# A minibinder interface on bacterioferritin

A histidine set among aliphatic side chains is the most distinctive residue of this site on bacterioferritin, a bacterial iron-storage protein. The site spans helical surface and a neighboring loop.

Target sequence: MKAKEGVLDILNNVLVSELTAVHQYLLHAALCKHWGYNRLHEHFSHLAQEEVSHSSGLIDHILYLGGAPEIDHLDEVAAGKKVSDLLEADLAFERDDADVLRDGIAHCTKVGDFTTRHRLEEMIVDTEEHIDWFETQLCTIKQVGLERYLAEQIHSEKP

Starting binder sequence: MSESEKQEKKIATMAYVIALFAVTGSLSEERIEKLVKQQAEKIENEKELDIAKKIFEAFAKIFGSESAEKALSKLLEFYIEKKNQ

Folding the sequences together gives this model.
């Protein structure tokens, strides 16, 4: 299958972002585990696994289109000194990713690549769910305070 | 960072990404082999090969992964084929 104009560039831009997300969420999972917030550790571990799935799907599709996946570089991974720093960095990251996905969907529509558009649409659904979750966490912190929020994060959701 | 160091970082990142997908089982062996073949073309010398080799060996050992071992074997095979051309 041959890619339409600009599609491989879009897919590789998204791929770099998704591979970066794998690293970032693994780091944040490890930080939360180190700090003793096991519920957050489990959630970040799940997010990292979703980003692995997104990355493998993009690699498959790039290869299907006869392209070469760009797997030899990542963007800078965000770190922080406390949970709220991680949540804020991750929310900003997901919002930027959603913008890239929206631009890619628009381009795929313009050039008539509907199989690529479909894949990007599946991904943006997950990205919007992530954004909603991060926004909810930050809103909860604002309502109950960081210490009370963190106290609920010590124990796993499924004891 | 020198051009040599930038190239070595790219090789290390590539090896890490392939090893990650090999140990998680997120890509089929066919897809991993195709990636390895493409990426072997980018390895220019024995130092770069050694960097990739060490990363694949580490993942194979830590995770007990036959898939990472197979990926390393294919990398070495394609590198040798490239050098003999």
């Amino acid at each position: 299958m041959k890619a339409k104009e600009g599609v491989l560039d879009i897919l590789n831009n998204v791929l770099v972002s998704e591979l970066t997300a794998v690293h970032q969420y693994l780091l944040h999972a490890a930080l939360c585990k180190h700090w003793g917030y096991n519920r957050l550790h489990e959630h970040f571990s799940h997010l990292a696994q979703e980003e692995v799935s997104h990355s493998s799907g993009l690699i498959d599709h790039i290869l299907y289109l006869g392209g070469a996946p760009e797997i030899d570089h990542l963007d800078e991974v965000a770190a922080g000194k406390k949970v709220s720093d991680l949540l804020e960095a991750d929310l900003a990251f997901e919002r930027d990713d959603a913008d890239v996905l929206r631009d890619g969907i628009a381009h795929c529509t313009k050039v008539g690549d509907f199989t690529t558009r479909h894949r990007l649409e599946e991904m943006i659904v997950d990205t919007e769910e992530h954004i909603d979750w991060f926004e909810t966490q930050l809103c909860t912190i604002k309502q109950v305070g960081l210490e009370r929020y963190l106290a609920e994060q010590i124990h796993s959701e499924k004891p | 960072m020198s051009e040599s160091e930038k190239q070595e970082k790219k090789i290390a990142t590539m090896a890490y990404v392939i090893a990650l997908f090999a140990v998680t089982g997120s890509l089929s062996e066919e897809r991993i082999e195709k990636l390895v073949k493409q990426q072997a073309e980018k390895i220019e010398n024995e130092k770069e090969l050694d960097i990739a080799k060490k990363i694949f060996e580490a993942f194979a050992k830590i995770f007990g992964s036959e898939s990472a071992e197979k990926a390393l074997s294919k990398l070495l095979e394609f590198y040798i084929e490239k050098k003999n051309q």

All structures were modeled, and the effects on binding are estimates that no experiment has tested.

## The aspartates and the helical face

The first variant put tyrosine in place of Lys10 in the binder's first helix, and predicted affinity fell sharply. The lysine had rested against target Asp72. The new complex could not be modeled with confidence, so contacts offered no explanation.

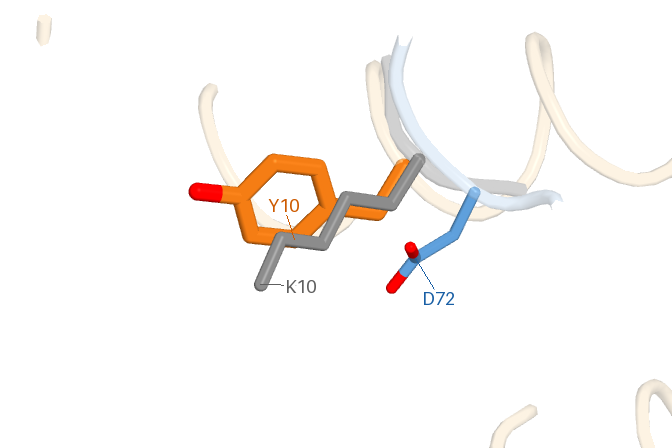
Tyrosine in place of Lys10 near target Asp72, with the old side chain gray, the new one orange and the target blue. These views use one predicted model apiece and draw its polar contacts as dashes; a bond that most other predictions lack is treated as absent in the text.

With phenylalanine in place of Arg31, in the starting design's second helix, predicted affinity fell. Arginine had formed a salt bridge with target Asp60 and touched Leu63. Phenylalanine cannot pair with a carboxylate, a possible cause, although the binder's placement was uncertain.

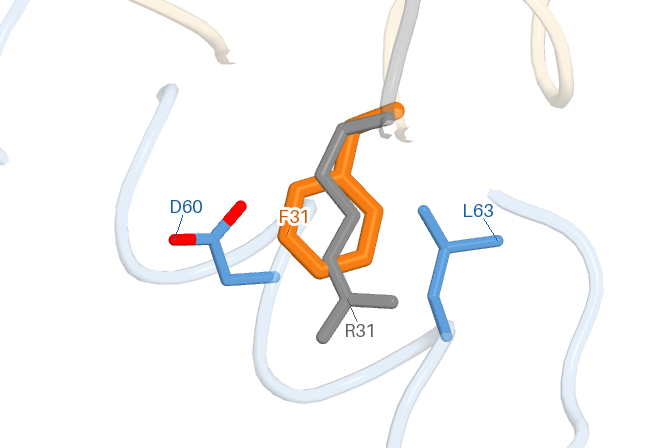
Phenylalanine in place of Arg31, with target Asp60 and Leu63.

Phenylalanine in place of Leu27, in the loop between those helices, brought a large fall in predicted affinity. Leucine had fitted against target Ser56 and Ile59. The ring may have suited that space poorly, but no reliable model of the complex emerged.

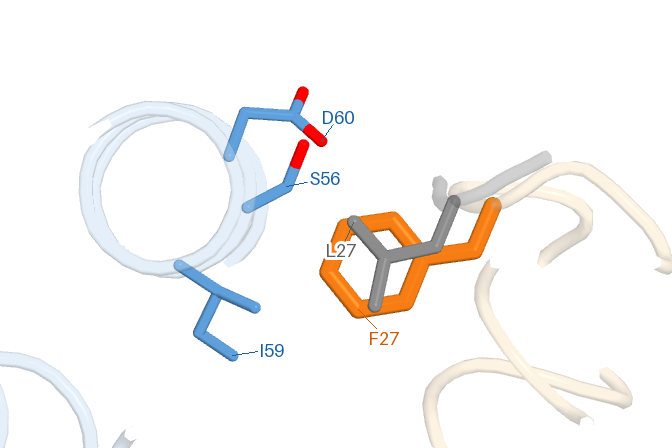
Phenylalanine in place of Leu27, with target Ser56, Ile59 and Asp60.

Asparagine in place of Arg31 raised predicted affinity greatly. A hydrogen bond to target Asp60 succeeded the salt bridge, and contact with Leu63 remained. Elsewhere, binder Gln38 gained a hydrogen bond to the backbone of target Pro69, while binder Gln39 left target Ile71. The shorter amide may have engaged the aspartate with less flexibility to surrender. This became the best design so far.

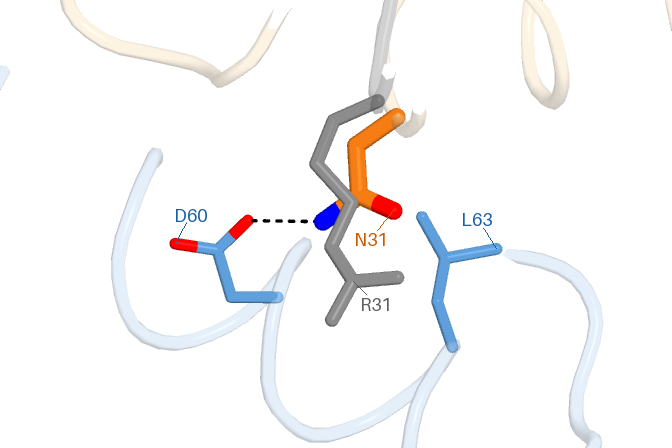
Asparagine in place of Arg31, with target Asp60 and Leu63.

The next variant combined arginine in place of Lys10, valine in place of Leu27 and phenylalanine in place of second-helix Leu35. Predicted affinity fell steeply. Arginine only grazed target Asp72, and valine scarcely reached Ser56 and Ile59, while phenylalanine kept leucine's contacts with target Ile59, Pro69 and Ile71. Other losses included the hydrogen bond from binder Tyr16 to target His23. Looser packing may have mattered, but no single replacement could be blamed.

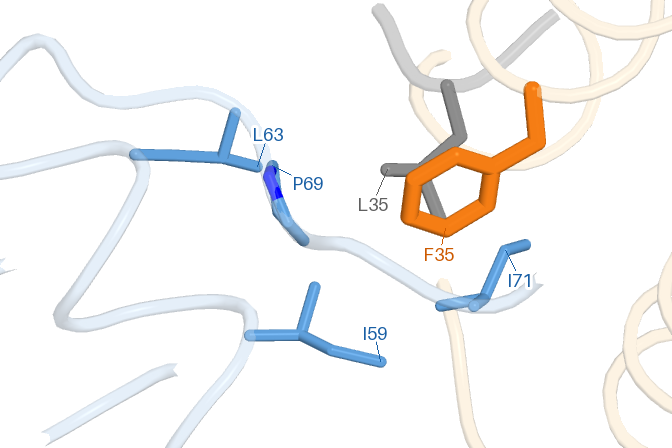
Phenylalanine in place of Leu35, with target Ile59, Leu63, Pro69 and Ile71.

## Around the target's Leu19, His23 and Ser56

With histidine in place of Val17, in the first helix, predicted affinity rose. Histidine kept valine's packing against target Leu19 and Ile71, reached Leu74, and formed hydrogen bonds to His23 and the Ile71 backbone. A ring able both to pack and to bond plausibly suited this partly polar spot, even though binder Tyr16 and Gln38 lost their hydrogen bonds to target His23 and Pro69. His17 was carried forward with Asn31.

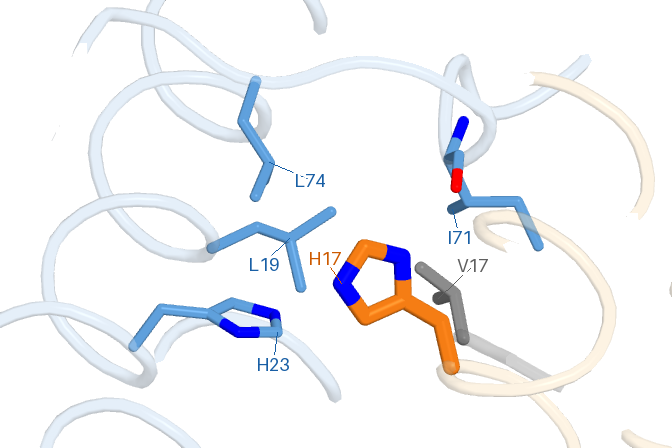
Histidine in place of Val17, with target Leu19, His23, Ile71 and Leu74.

One turn along, asparagine in place of Phe21 sent predicted affinity far down. The ring had covered target Leu19, Val52, Ser55, Ser56 and Ile59, whereas asparagine made only a hydrogen bond to Ser56. That bond apparently could not make up for uncovering a largely nonpolar patch.

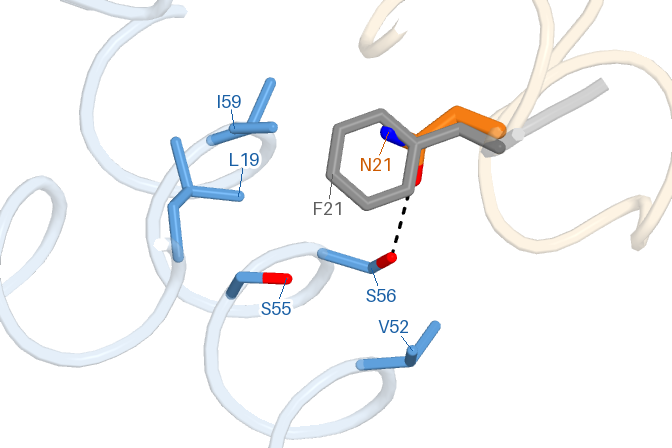
Asparagine in place of Phe21, with target Leu19, Val52, Ser55, Ser56 and Ile59.

Leucine in place of Thr13, also in the first helix, left predicted affinity about level. Threonine had touched target Asp72, and leucine reached His73 and Leu74 as well. Binder His17 lost its own contact with Leu74, however, so packing may simply have been redistributed. Threonine stayed.

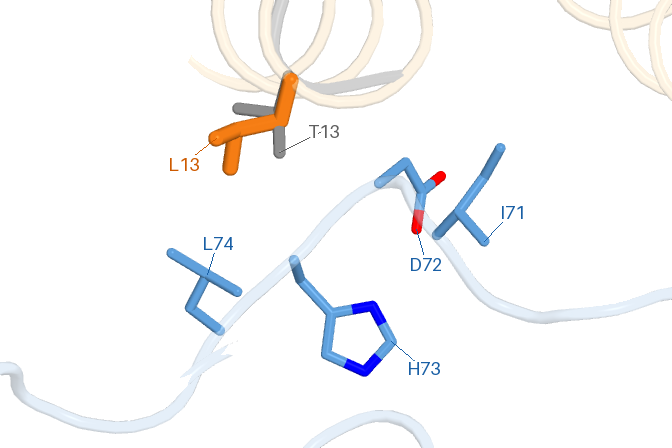
Leucine in place of Thr13, with target Ile71, Asp72, His73 and Leu74.

When lysine stood in place of Leu27, predicted affinity fell heavily. Lysine formed hydrogen bonds to the side chain and backbone of target Ser56 and a salt bridge with Asp60, but gave up leucine's contact with Ile59. Binder Lys34 also parted from target Leu63. Nonpolar fit here seemed to be worth more than polar bonds, which must compete with water.

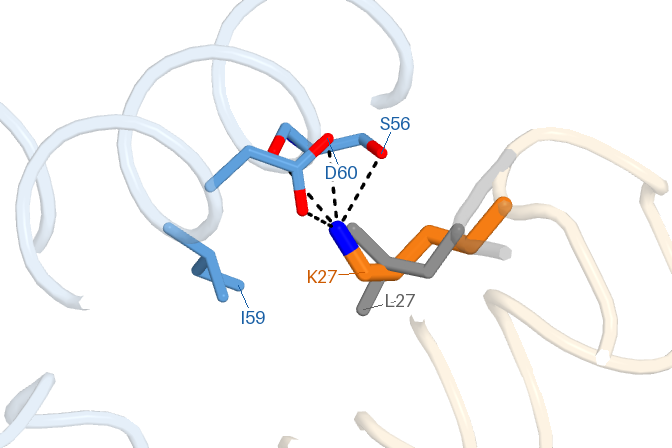
Lysine in place of Leu27, with target Ser56, Ile59 and Asp60.

Isoleucine in place of His17 made little difference to predicted affinity. It retained packing against target Leu19 and Ile71, without histidine's hydrogen bonds or reach to Leu74. Binder Tyr16 regained its bond to target His23, while binder Lys42 lost its salt bridge with target Asp72. Hydrophobic bulk and the restored bond may have offset the losses. The best design so far kept histidine.

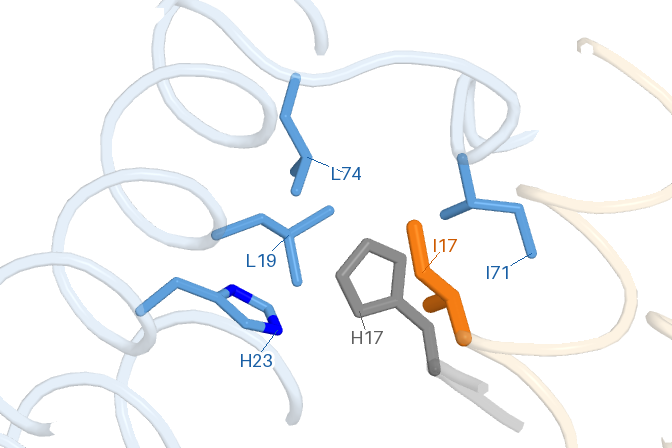
Isoleucine in place of His17, with target Leu19, His23, Ile71 and Leu74.

## The target's Val52 patch and loop

Another variant carried methionine in place of Leu20, leucine in place of Gln38 and leucine in place of Phe56, in the binder's first, second and third helices respectively. Predicted affinity rose. Met20 settled against target Val52, which leucine had only brushed. Leu38 kept contact with target Ala68 but gave up the hydrogen bond that glutamine by then made to the Gly67 backbone. Binder position 56 had no consistent target contact with either side chain. Better nonpolar packing may have helped, though the contributions could not be separated. All three replacements were carried forward.

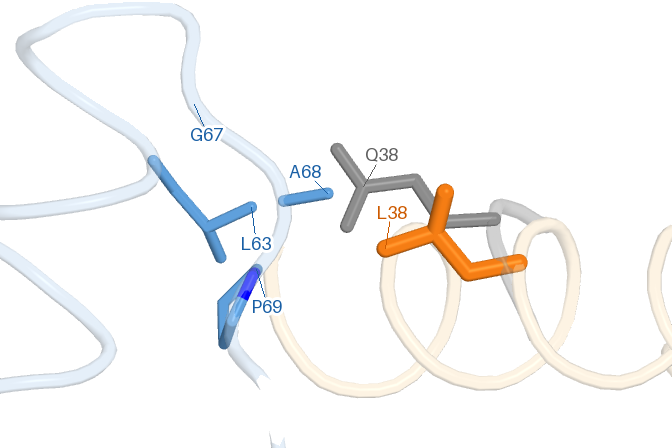
Leucine in place of Gln38, with target Leu63, Gly67, Ala68 and Pro69.

With methionine in place of Phe21, predicted affinity held roughly steady. Methionine still covered target Ser55, Ser56 and Ile59, though not Leu19 or Val52, and binder Met20 also left Val52. Set beside the asparagine variant, this suggested that a sizable nonpolar side chain mattered more than aromaticity. Phenylalanine was retained.

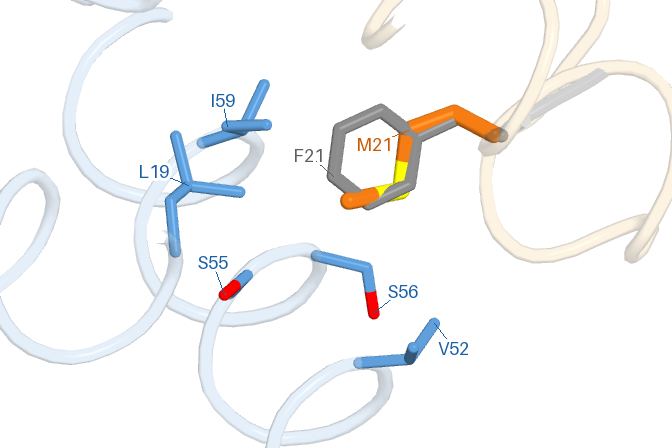
Methionine in place of Phe21, with target Leu19, Val52, Ser55, Ser56 and Ile59.

Glutamine in place of His17, phenylalanine in place of Leu27 and threonine in place of second-helix Lys42 together lowered predicted affinity greatly. Glutamine preserved histidine's hydrogen bonds but not its packing against target Leu19 and Ile71. Threonine lost the salt bridge to target Asp72, although binder Lys10 formed one. Phe27 reached target Val52 while binder Met20 and Phe21 lost it, suggesting crowding. Phe27 had also fared badly alone in the starting design, but its share here remained unknown.

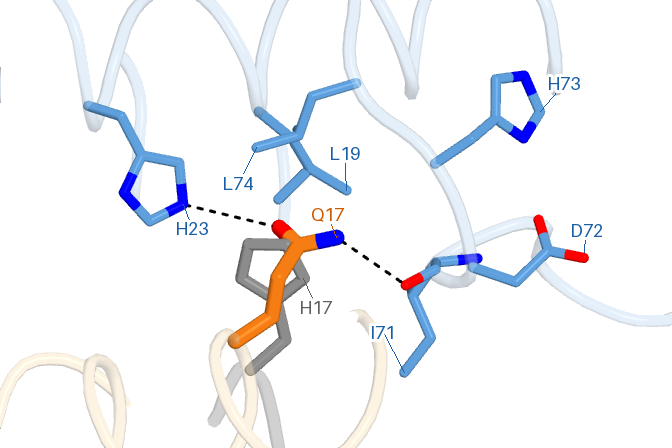
Glutamine in place of His17, with target Leu19, His23 and Ile71 through Leu74.

## The rim of the interface

Asparagine in place of Lys34, in the second helix, left predicted affinity essentially unchanged. Both side chains lay against target Leu63, a contact that apparently needed no positive charge. Lysine stayed.

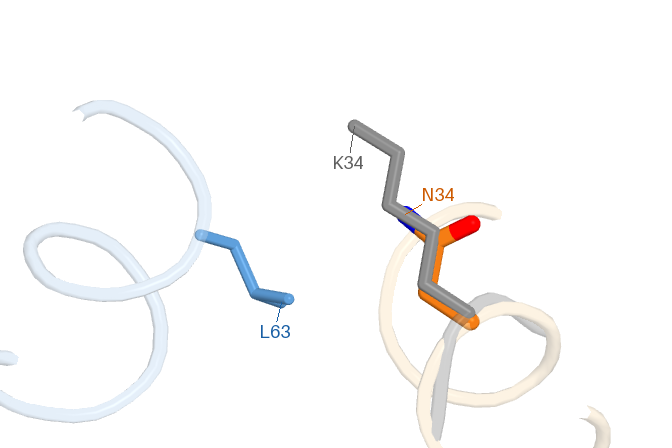
Asparagine in place of Lys34, with target Leu63.

A variant with asparagine in place of Lys10 roughly matched the best design so far in predicted affinity and was not adopted. Contact with target Asp72 persisted. Given the earlier tyrosine result, size or shape may have mattered more here than charge.

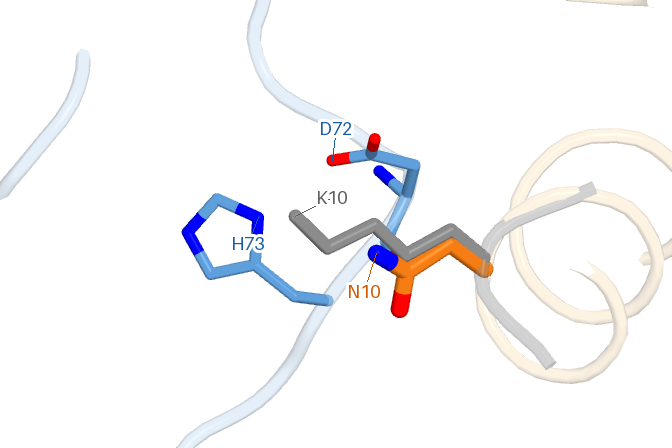
Asparagine in place of Lys10, with target Asp72 and His73.

With glutamate in place of Tyr16, in the first helix, predicted affinity hardly moved. Tyrosine had leaned on target His23, which glutamate only skimmed. That packing probably contributed little, perhaps because binder His17 already engaged the same residue. Tyrosine was kept.

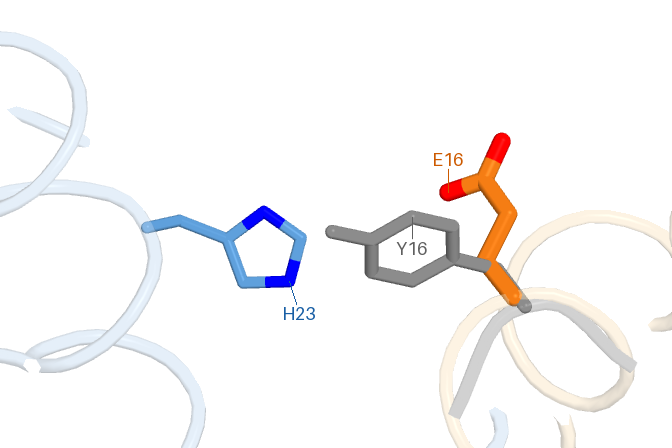
Glutamate in place of Tyr16, with target His23.

## The interface as a whole

The best design overall carried His17, Met20, Asn31, Leu38 and Leu56. Its predicted affinity was far above that of the starting design, and its interface was modeled with confidence.

Final binder sequence: MSESEKQEKKIATMAYHIAMFAVTGSLSEENIEKLVKLQAEKIENEKELDIAKKILEAFAKIFGSESAEKALSKLLEFYIEKKNQ

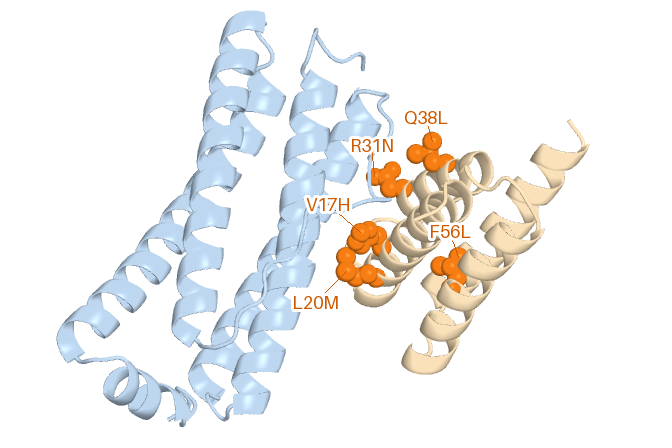
The final complex, with the target pale blue, the binder pale orange and side chains that differ from the start as orange spheres.

The predictions favored a nonpolar center over target Ser56 and Ile59, with phenylalanine or methionine at binder position 21 and leucine at 27. Binder Leu35 packed alongside, but was never varied alone. At binder position 31 they favored asparagine, a short hydrogen-bond partner for target Asp60. At position 17 they favored histidine or isoleucine, both packing against target Leu19 and Ile71. Binder Met20, Leu38 and Leu56 were supported only as a set, while positions 10, 13, 16 and 34 each tolerated a replacement. The models argued against aromatic side chains at binder positions 10, 27 and 31, and against trading the nonpolar packing at 21 or 27 for hydrogen bonds or salt bridges.